A phenylalanine in a loop marks this site on a CULT domain-containing protein from Myxococcota. Around it lie tryptophans, a proline flanked by asparagines, and a pair of acidic residues. The binder is a 77-residue miniprotein. All structures and effects on binding described here are computed, and none has been tested by experiment.

Target sequence: MLLDRERDRRSAPATIDKTADDEGEHSLVCIVCEHRISDTSHRIEMAGAHEHTFVNPNGIVHHIGCFNAAPGCGYVGDTETAFSWFPGWTWQVAVCGKCRALVGWIFRNAGEQFHGLILAALRET

Starting binder: MSEEEIEKELEKEFIKLIGKKYEKLSPEFREEFKKLRREMAKELVKIKDEEEFERAMRRNVERLKEIFLFGNQKKVR

Modelled complex:
């Protein structure tokens, strides 16, 4: 949520879970190298839920959580519109900024952005 | 090469990369990949330098592979 949220984030149905993590903020780290990817304070809901399950064209099932910021990510490949789970949002592959293991996708729409992070690629600490 | 020839070449190289999984694509996904190849061909036909063209062809084949591997689908039940 940090620096790049603010007023432009409202282009999608951004439901923010305001109650879940008031007691404690937990880091979400790359399961491969423990690089910090995000934290639980960045959890949001998109399209009515924080968690989503989808299958890609290759037949792989991914369970993702939505986050308004994932500062530990790097990005690879082109920005694409084809096969976007979130209609109207482009996607780009997101990887761990340190070890470059797949951790999810960044979705962008008209200056708004969020991350769909593969929950199995992260460990809560 | 014409746009049509480029589109066919992209399809051939894409099938070569993903093999038997191409046959498992739903009709919806096949149509979406066809649209994507058409858009790629429209841009590729504009490239006059032969070496630049070959590099762009290879890049677009890799894009098709990446979208196949990492594109997002709706839930399937």
């Amino acid at each position: 949520m940090l620096l790049d949220r603010e007023r432009d984030r409202r282009s999608a149905p951004a439901t923010i879970d305001k109650t879940a993590d008031d007691e404690g903020e937990h880091s979400l780290v790359c399961i491969v190298c423990e690089h910090r990817i995000s934290d639980t304070s960045h959890r949001i809901e998109m399209a009515g839920a924080h968690e989503h399950t989808f299958v890609n064209p290759n037949g792989i099932v991914h369970h993702i959580g939505c986050f308004n910021a994932a500062p530990g990510c790097g990005y690879v490949g082109d920005t694409e519109t084809a096969f976007s789970w979130f209609p109207g949002w482009t996607w780009q592959v997101a990887v761990c900024g340190k070890c470059r293991a797949l951790v999810g996708w960044i979705f962008r729409n008209a200056g708004e952005q969020f991350h769909g992070l593969i929950l199995a690629a992260l460990r809560e600490t | 090469m014409s746009e049509e020839e480029i589109e066919k070449e992209l399809e051939k190289e894409f099938i070569k990369l993903i093999g038997k999984k191409y046959e498992k694509l739903s009709p919806e996904f096949r149509e979406e990949f066809k649209k994507l190849r058409r858009e790629m061909a429209k841009e590729l036909v504009k490239i006059k330098d032969e070496e630049e063209f070959e590099r762009a062809m290879r890049r677009n084949v890799e894009r098709l592979k990446e979208i196949f591997l990492f594109g997002n689908q709706k839930k399937v039940r």

At the start, the binder's third helix lays Phe29 and Phe33 against target Pro57 and Phe83. Its fourth helix runs from target Asp78 and Glu80 to Asn56 and Asn58, and a short strand near its end pairs with target Val55. Each design makes substitutions in the template, meaning the best binder so far, and is compared with it.

## Design 1: positions 67, 73 and 76

Ile67Arg, Gln73Phe and Val76Ala together are predicted to destabilize the complex severely. In the template, Ile67 rests against target Glu80, Phe83 and Trp91, while Gln73 and Val76 lie along target Val55. The variant cannot be placed reliably, so its contacts are unknown. Crowding a long, charged arginine between aromatic rings is one possible cause. The starting binder remains the template.

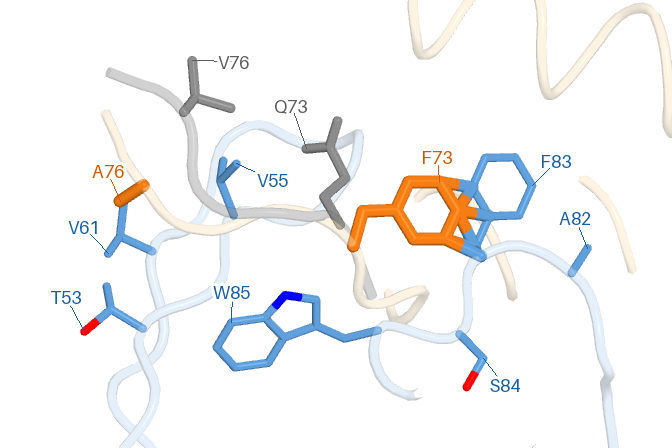
Gln73Phe and Val76Ala near target Val55, Phe83 and Trp85, with old side chains in gray, new ones in orange and target residues in blue. Here and below, any dashes link polar atoms that lie close in one sampled model; only those that persist from model to model count as bonds in the text.

## Design 2: positions 36, 67 and 72

With Leu36Phe, Ile67Ala and Asn72Gly, the modelled interface improves. Leu36 has no lasting contact, whereas Phe36 in the third helix reaches target Ala82 and Phe83. Ala67 keeps only the contact with Phe83. In the loop after the fourth helix, Gly72 gives up the asparagine's packing on target Phe54, Ser84, Trp85 and Phe107 but retains the backbone hydrogen bond to Phe83.

Nearby, binder Lys74 takes over from Gln73 in pairing with target Val55. Smaller side chains may let this segment settle while the new ring adds nonpolar contact, though their shares cannot be separated. This design becomes the template.

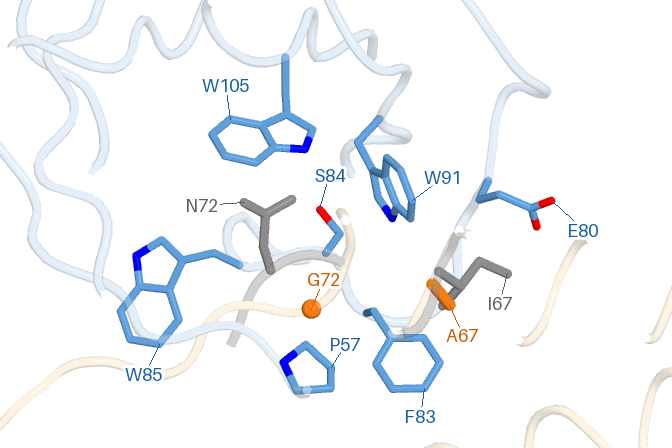
Asn72Gly and Ile67Ala among target Phe83, Trp85, Trp91 and Trp105.

## Design 3: positions 36, 66, 68 and 72

The predicted effect of Phe36His, Glu66Gln, Phe68Val and Gly72Arg is strongly negative. No dependable binding geometry emerges. The substitutions make the ring beside target Phe83 more polar, remove the ring lying on target Pro57 and Asn58, and put a long side chain where glycine bonds to the target backbone. Any of these could contribute, and none is kept.

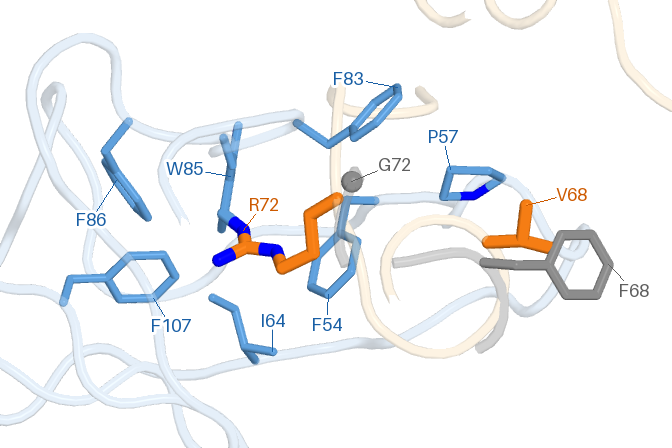
Gly72Arg and Phe68Val with target Pro57, Phe83 and Trp85.

## Design 4: positions 68, 74 and 75

Combining Phe68Ile, Lys74Tyr and Lys75Trp makes the modelled interface deteriorate sharply. In the template's strand, Lys74 bonds to the backbone of target Val55 and Lys75 leans on target Trp85. Bulky rings may fit poorly there, or isoleucine may fail to replace the flat face of Phe68 on target Pro57. The variant's position is too uncertain to tell, and the template stays.

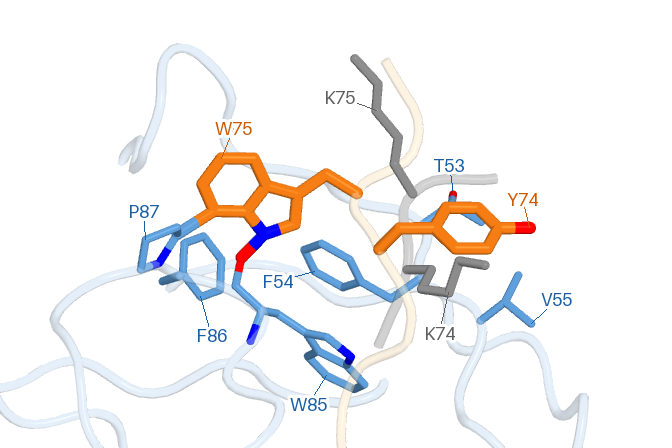
Lys74Tyr and Lys75Trp beside target Thr53, Val55 and Trp85.

## Design 5: positions 32, 70 and 76

Glu32Phe, Phe70Leu and Val76Asn have a large negative predicted effect, with no trustworthy model of the complex. The template's Phe70 reaches from the end of the fourth helix to target Val93 and Leu102, and its Val76 covers target Thr53, Phe54 and Val55. A shorter leucine and a polar asparagine may serve these largely nonpolar surfaces less well. All three substitutions are dropped.

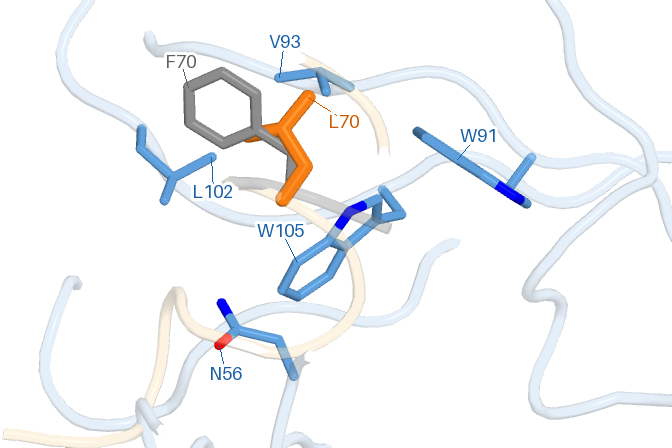
Phe70Leu, overlaid on the template's pose, with target Trp91, Val93, Leu102 and Trp105.

## Design 6: positions 32 and 69

Glu32Arg and Leu69Glu leave predicted binding about the same. Arg32 lies against target Phe83 as the glutamate does. Glu69 preserves the backbone hydrogen bond to target Asn56 and adds a hydrogen bond to Asn58, whose amide is a natural partner for a carboxylate. Elsewhere, binder Phe70 gains packing and Gln73 loses some, so the changes may cancel. The template is unchanged.

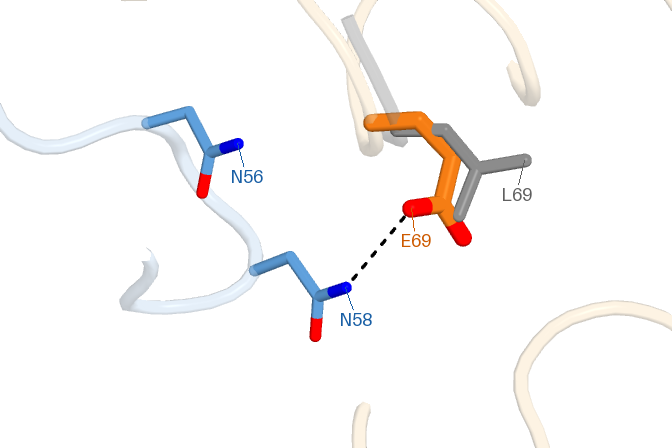
Leu69Glu next to target Asn56 and Asn58.

## Design 7: positions 36, 71, 75 and 76

Under Phe36Asn, Gly71Ile, Lys75Val and Val76Leu, the modelled interface deteriorates greatly. The binder finds no reliable placement. Asparagine removes the ring that meets target Ala82 and Phe83. Binder Gly71 just grazes target Asn56, Pro57, Phe83 and Trp91, and a branched isoleucine may not fit in that gap. The culprit is unresolved, and the set is discarded.

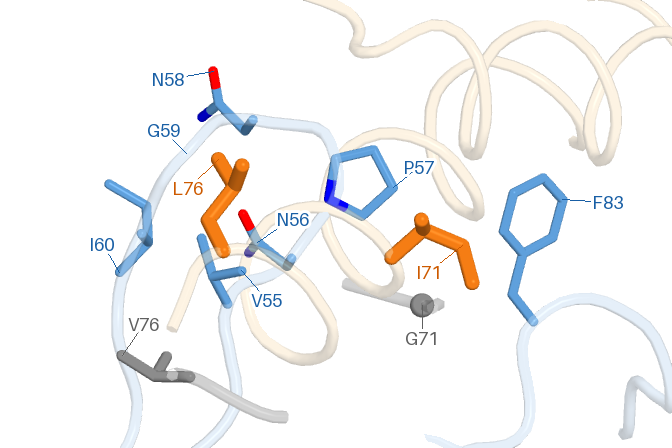
Val76Leu and Gly71Ile, overlaid on the template's pose, near target Val55, Pro57 and Phe83.

## Design 8: positions 29, 59, 69 and 75

Phe29Gln, Arg59Lys, Leu69Val and Lys75Asn are predicted to destabilize the complex heavily. In the template, Phe29 covers target Asn56, Pro57 and Phe83, Arg59 forms a salt bridge with target Asp78, and Lys75 touches target Trp85. A polar glutamine could suit the proline and aromatic ring poorly, but the model is too uncertain to show what is lost. Design 2 remains the template.

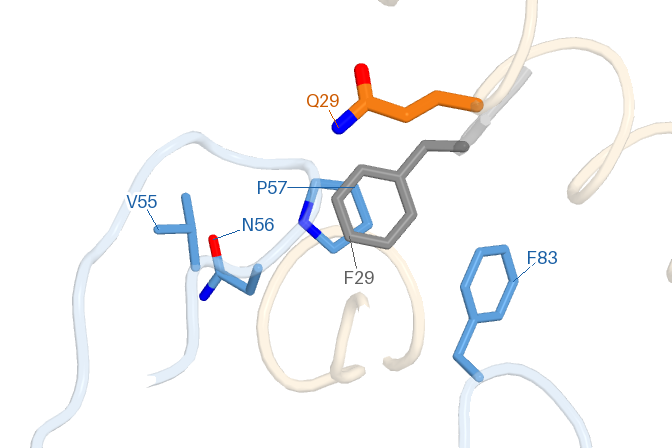
Phe29Gln with target Asn56, Pro57 and Phe83.

## Design 9: positions 29, 66, 69 and 70

Phe29Leu, Glu66Arg, Leu69Glu and Phe70Tyr produce a large improvement in the modelled interface. Glu66 only brushes the target, and carries the same charge as nearby target Asp78 and Glu80. Arg66 forms a salt bridge with Glu80 and lies along target Gly77, Asp78 and Trp91. Tyr70 keeps the contacts with target Val93, Leu102 and Trp105 and adds Trp91. The smaller Leu29 still covers target Pro57, and Glu69 again bonds to target Asn58.

Turning likely charge repulsion into attraction is a plausible source of the gain, especially as Leu69Glu brought no net benefit in design 6, but no substitution is isolated. All four enter the new template.

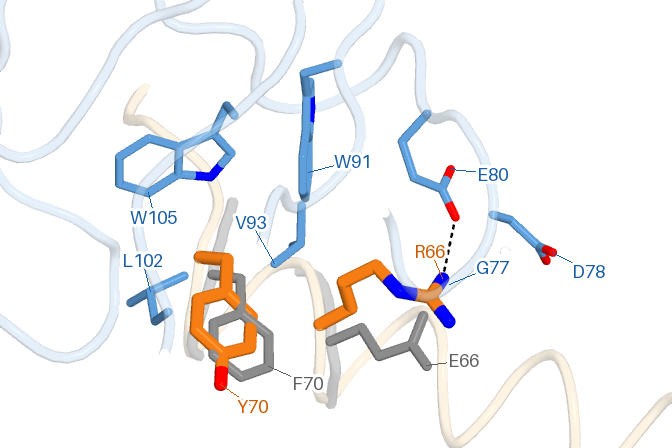
Phe70Tyr and Glu66Arg with target Asp78, Glu80, Trp91 and Val93.

## Design 10: positions 66, 67, 70 and 72

For Arg66Phe, Ala67Ile, Tyr70Phe and Gly72Pro, the predicted effect is strongly negative. Phe66 finds nonpolar contacts, including target Val93, but forfeits the salt bridge to target Glu80. Ile67 regains its original contacts, while Phe70 loses target Trp91. Pro72 touches target Trp91 and Trp105, yet proline has no amide hydrogen, and the backbone bond to target Phe83 disappears. The new packing apparently cannot repay these losses, and design 9 is retained.

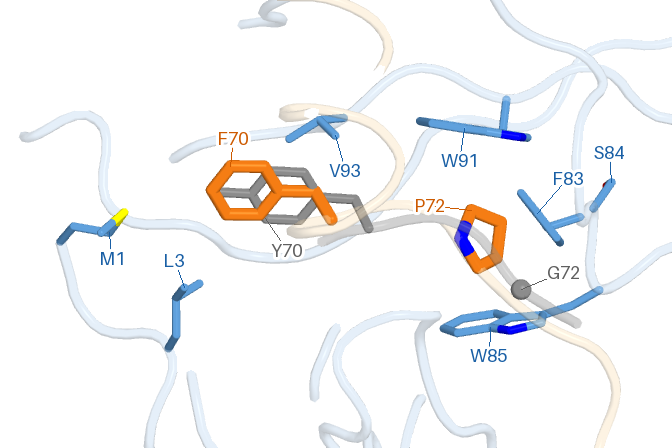
Tyr70Phe and Gly72Pro near target Phe83, Trp85, Trp91 and Val93.

## Design 11: positions 69 and 71

Glu69Ile with Gly71Ala is predicted to destabilize the complex greatly. Ile69 keeps the backbone bond to target Asn56 but loses the hydrogen bond to Asn58. Ala71 presses on target Pro57, Phe83 and Trp91, and binder Arg66 loses its salt bridge to target Glu80. Even a methyl group at position 71 may wedge the helix out of place, which would also fit design 7. Neither substitution is adopted.

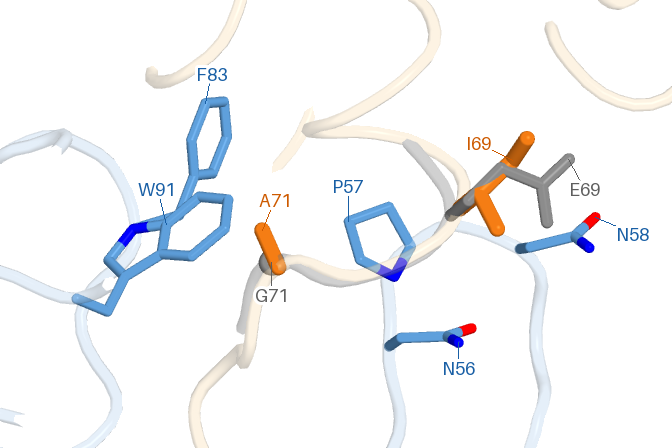
Gly71Ala and Glu69Ile among target Pro57, Asn58, Phe83 and Trp91.

## Design 12: positions 29 and 69

After Leu29Gln and Glu69Lys, the modelled interface deteriorates markedly. Gln29 still touches target Pro57, though with a more polar side chain, and Lys69 makes no hydrogen bond to target Asn58. Binder Lys21 also loses packing on Asn58, and Phe36 on target Phe83. Since leucine at position 69 is tolerated without the Asn58 bond, the polar residue at 29 or the added positive charge may matter more. The template stands.

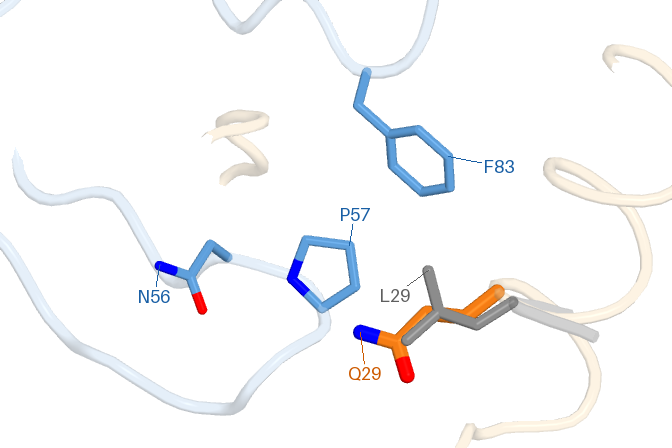
Leu29Gln beside target Asn56, Pro57 and Phe83.

## Design 13: positions 32 and 73

Glu32Arg and Gln73Trp are predicted to stabilize the complex. Gln73 makes only glancing contact in this template. Trp73 spreads across target Asn56, Pro57 and Phe83, and both it and binder Lys74 bond to the backbone of target Val55, although binder Arg59 loses its salt bridge to target Asp78.

Arg32 simply maintains the contact with target Phe83, as in design 6. The broad indole ring is therefore the likelier contributor, though it is not tested alone. Both substitutions are carried forward.

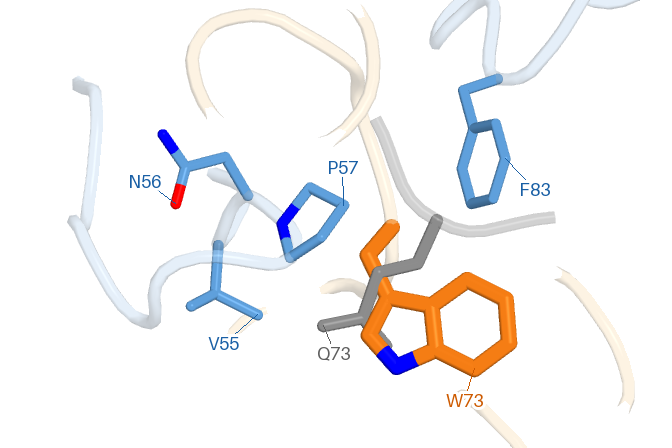
Gln73Trp with target Val55, Asn56, Pro57 and Phe83.

## Design 14: positions 68 and 70

The pair Phe68Glu and Tyr70Trp has a negative predicted effect. Trp70 retains the tyrosine's contacts and adds a backbone bond to target Asn56. Glu68 keeps its backbone bond to target Asn58 but leaves Pro57, and binder Lys21 loses its hold on Asn58. Uncovering the proline may explain the result, although a cost from the larger tryptophan cannot be excluded. Design 13 stays as the template.

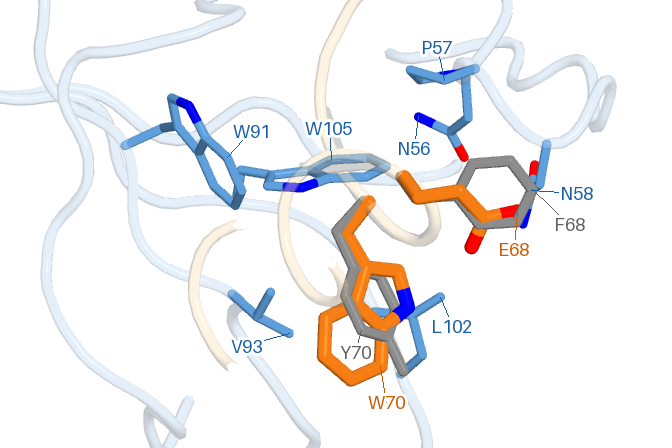
Tyr70Trp and Phe68Glu with target Pro57, Asn58, Trp91 and Val93.

## Design 15: positions 66, 67 and 68

With Arg66Ile, Ala67Val and Phe68Asp, the modelled interface deteriorates. Ile66 still touches target Trp91 but cannot form the arginine's salt bridges with target Asp78 and Glu80. Asp68 loses the packing on target Pro57 and Asn58, and binder Glu69 loses its bond to Asn58. Val67 adds contact with target Glu80 and Trp91, apparently too little to compensate. These substitutions are set aside.

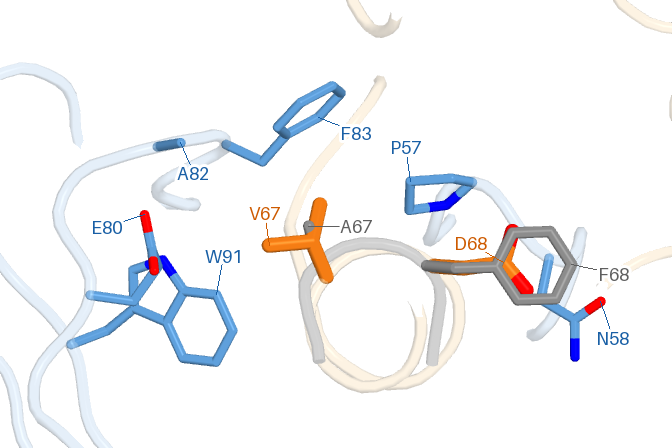
Ala67Val and Phe68Asp near target Pro57, Asn58, Glu80 and Phe83.

## Design 16: positions 33 and 76

Phe33Met and Val76Pro have an essentially neutral predicted effect. Met33 stays on target Phe83 but no longer reaches Pro57. Pro76 keeps target Thr53 and exchanges Phe54 and Val61 for Val55. Both replacements are nonpolar, which may be enough at these positions. The template is kept.

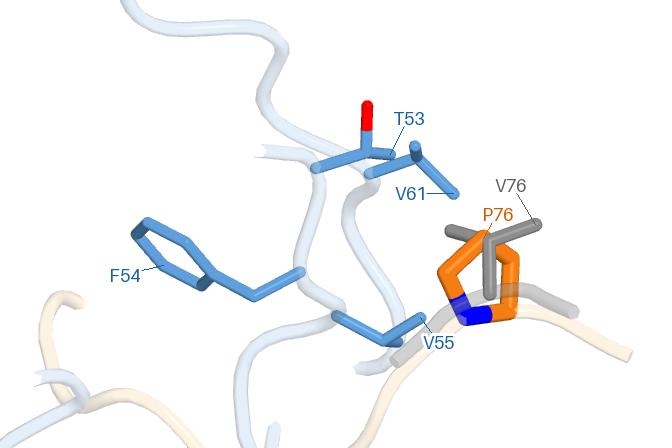
Val76Pro beside target Thr53, Phe54, Val55 and Val61.

## What the target wants

Design 13 is the best overall, with a confidently modelled interface and predicted binding far better than at the start. It carries Phe29Leu, Glu32Arg, Leu36Phe, Glu66Arg, Ile67Ala, Leu69Glu, Phe70Tyr, Asn72Gly and Gln73Trp.

Final binder: MSEEEIEKELEKEFIKLIGKKYEKLSPELRERFKKFRREMAKELVKIKDEEEFERAMRRNVERLKRAFEYGGWKKVR

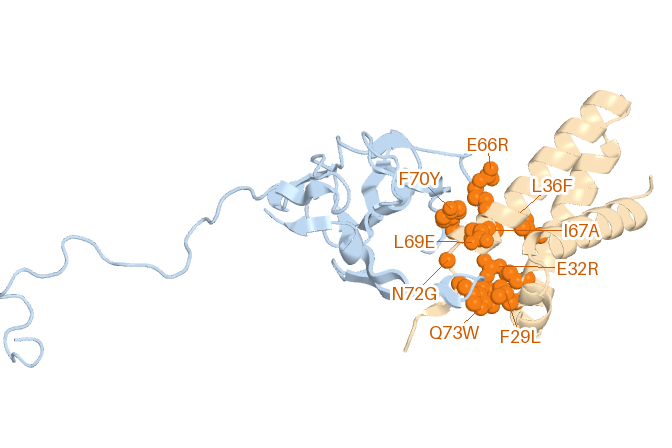
The whole final complex, with the target in pale blue, the binder in pale orange and side chains that differ from the start as orange spheres.

The predictions favor nonpolar cover for target Pro57 and Phe83, supplied by binder Leu29, Phe33, Phe36, Phe68 and Trp73. They favor arginine at binder position 66, facing target Asp78 and Glu80, and tyrosine at 70, against target Trp91, Val93 and Leu102. Glutamate at 69 suits target Asn58, though its own benefit is unproven. Binder Ala67, Gly71 and Gly72 stay small, probably allowing backbone hydrogen bonds to form with target Val55, Asn56, Asn58, Phe83 and Trp105.

Because the substitutions come in groups, the cautions are inferences. The predictions argue against polar residues at binder positions 29 and 36, losing the ring at 68 or the positive charge at 66, adding any side chain at 71, and placing proline or arginine at 72.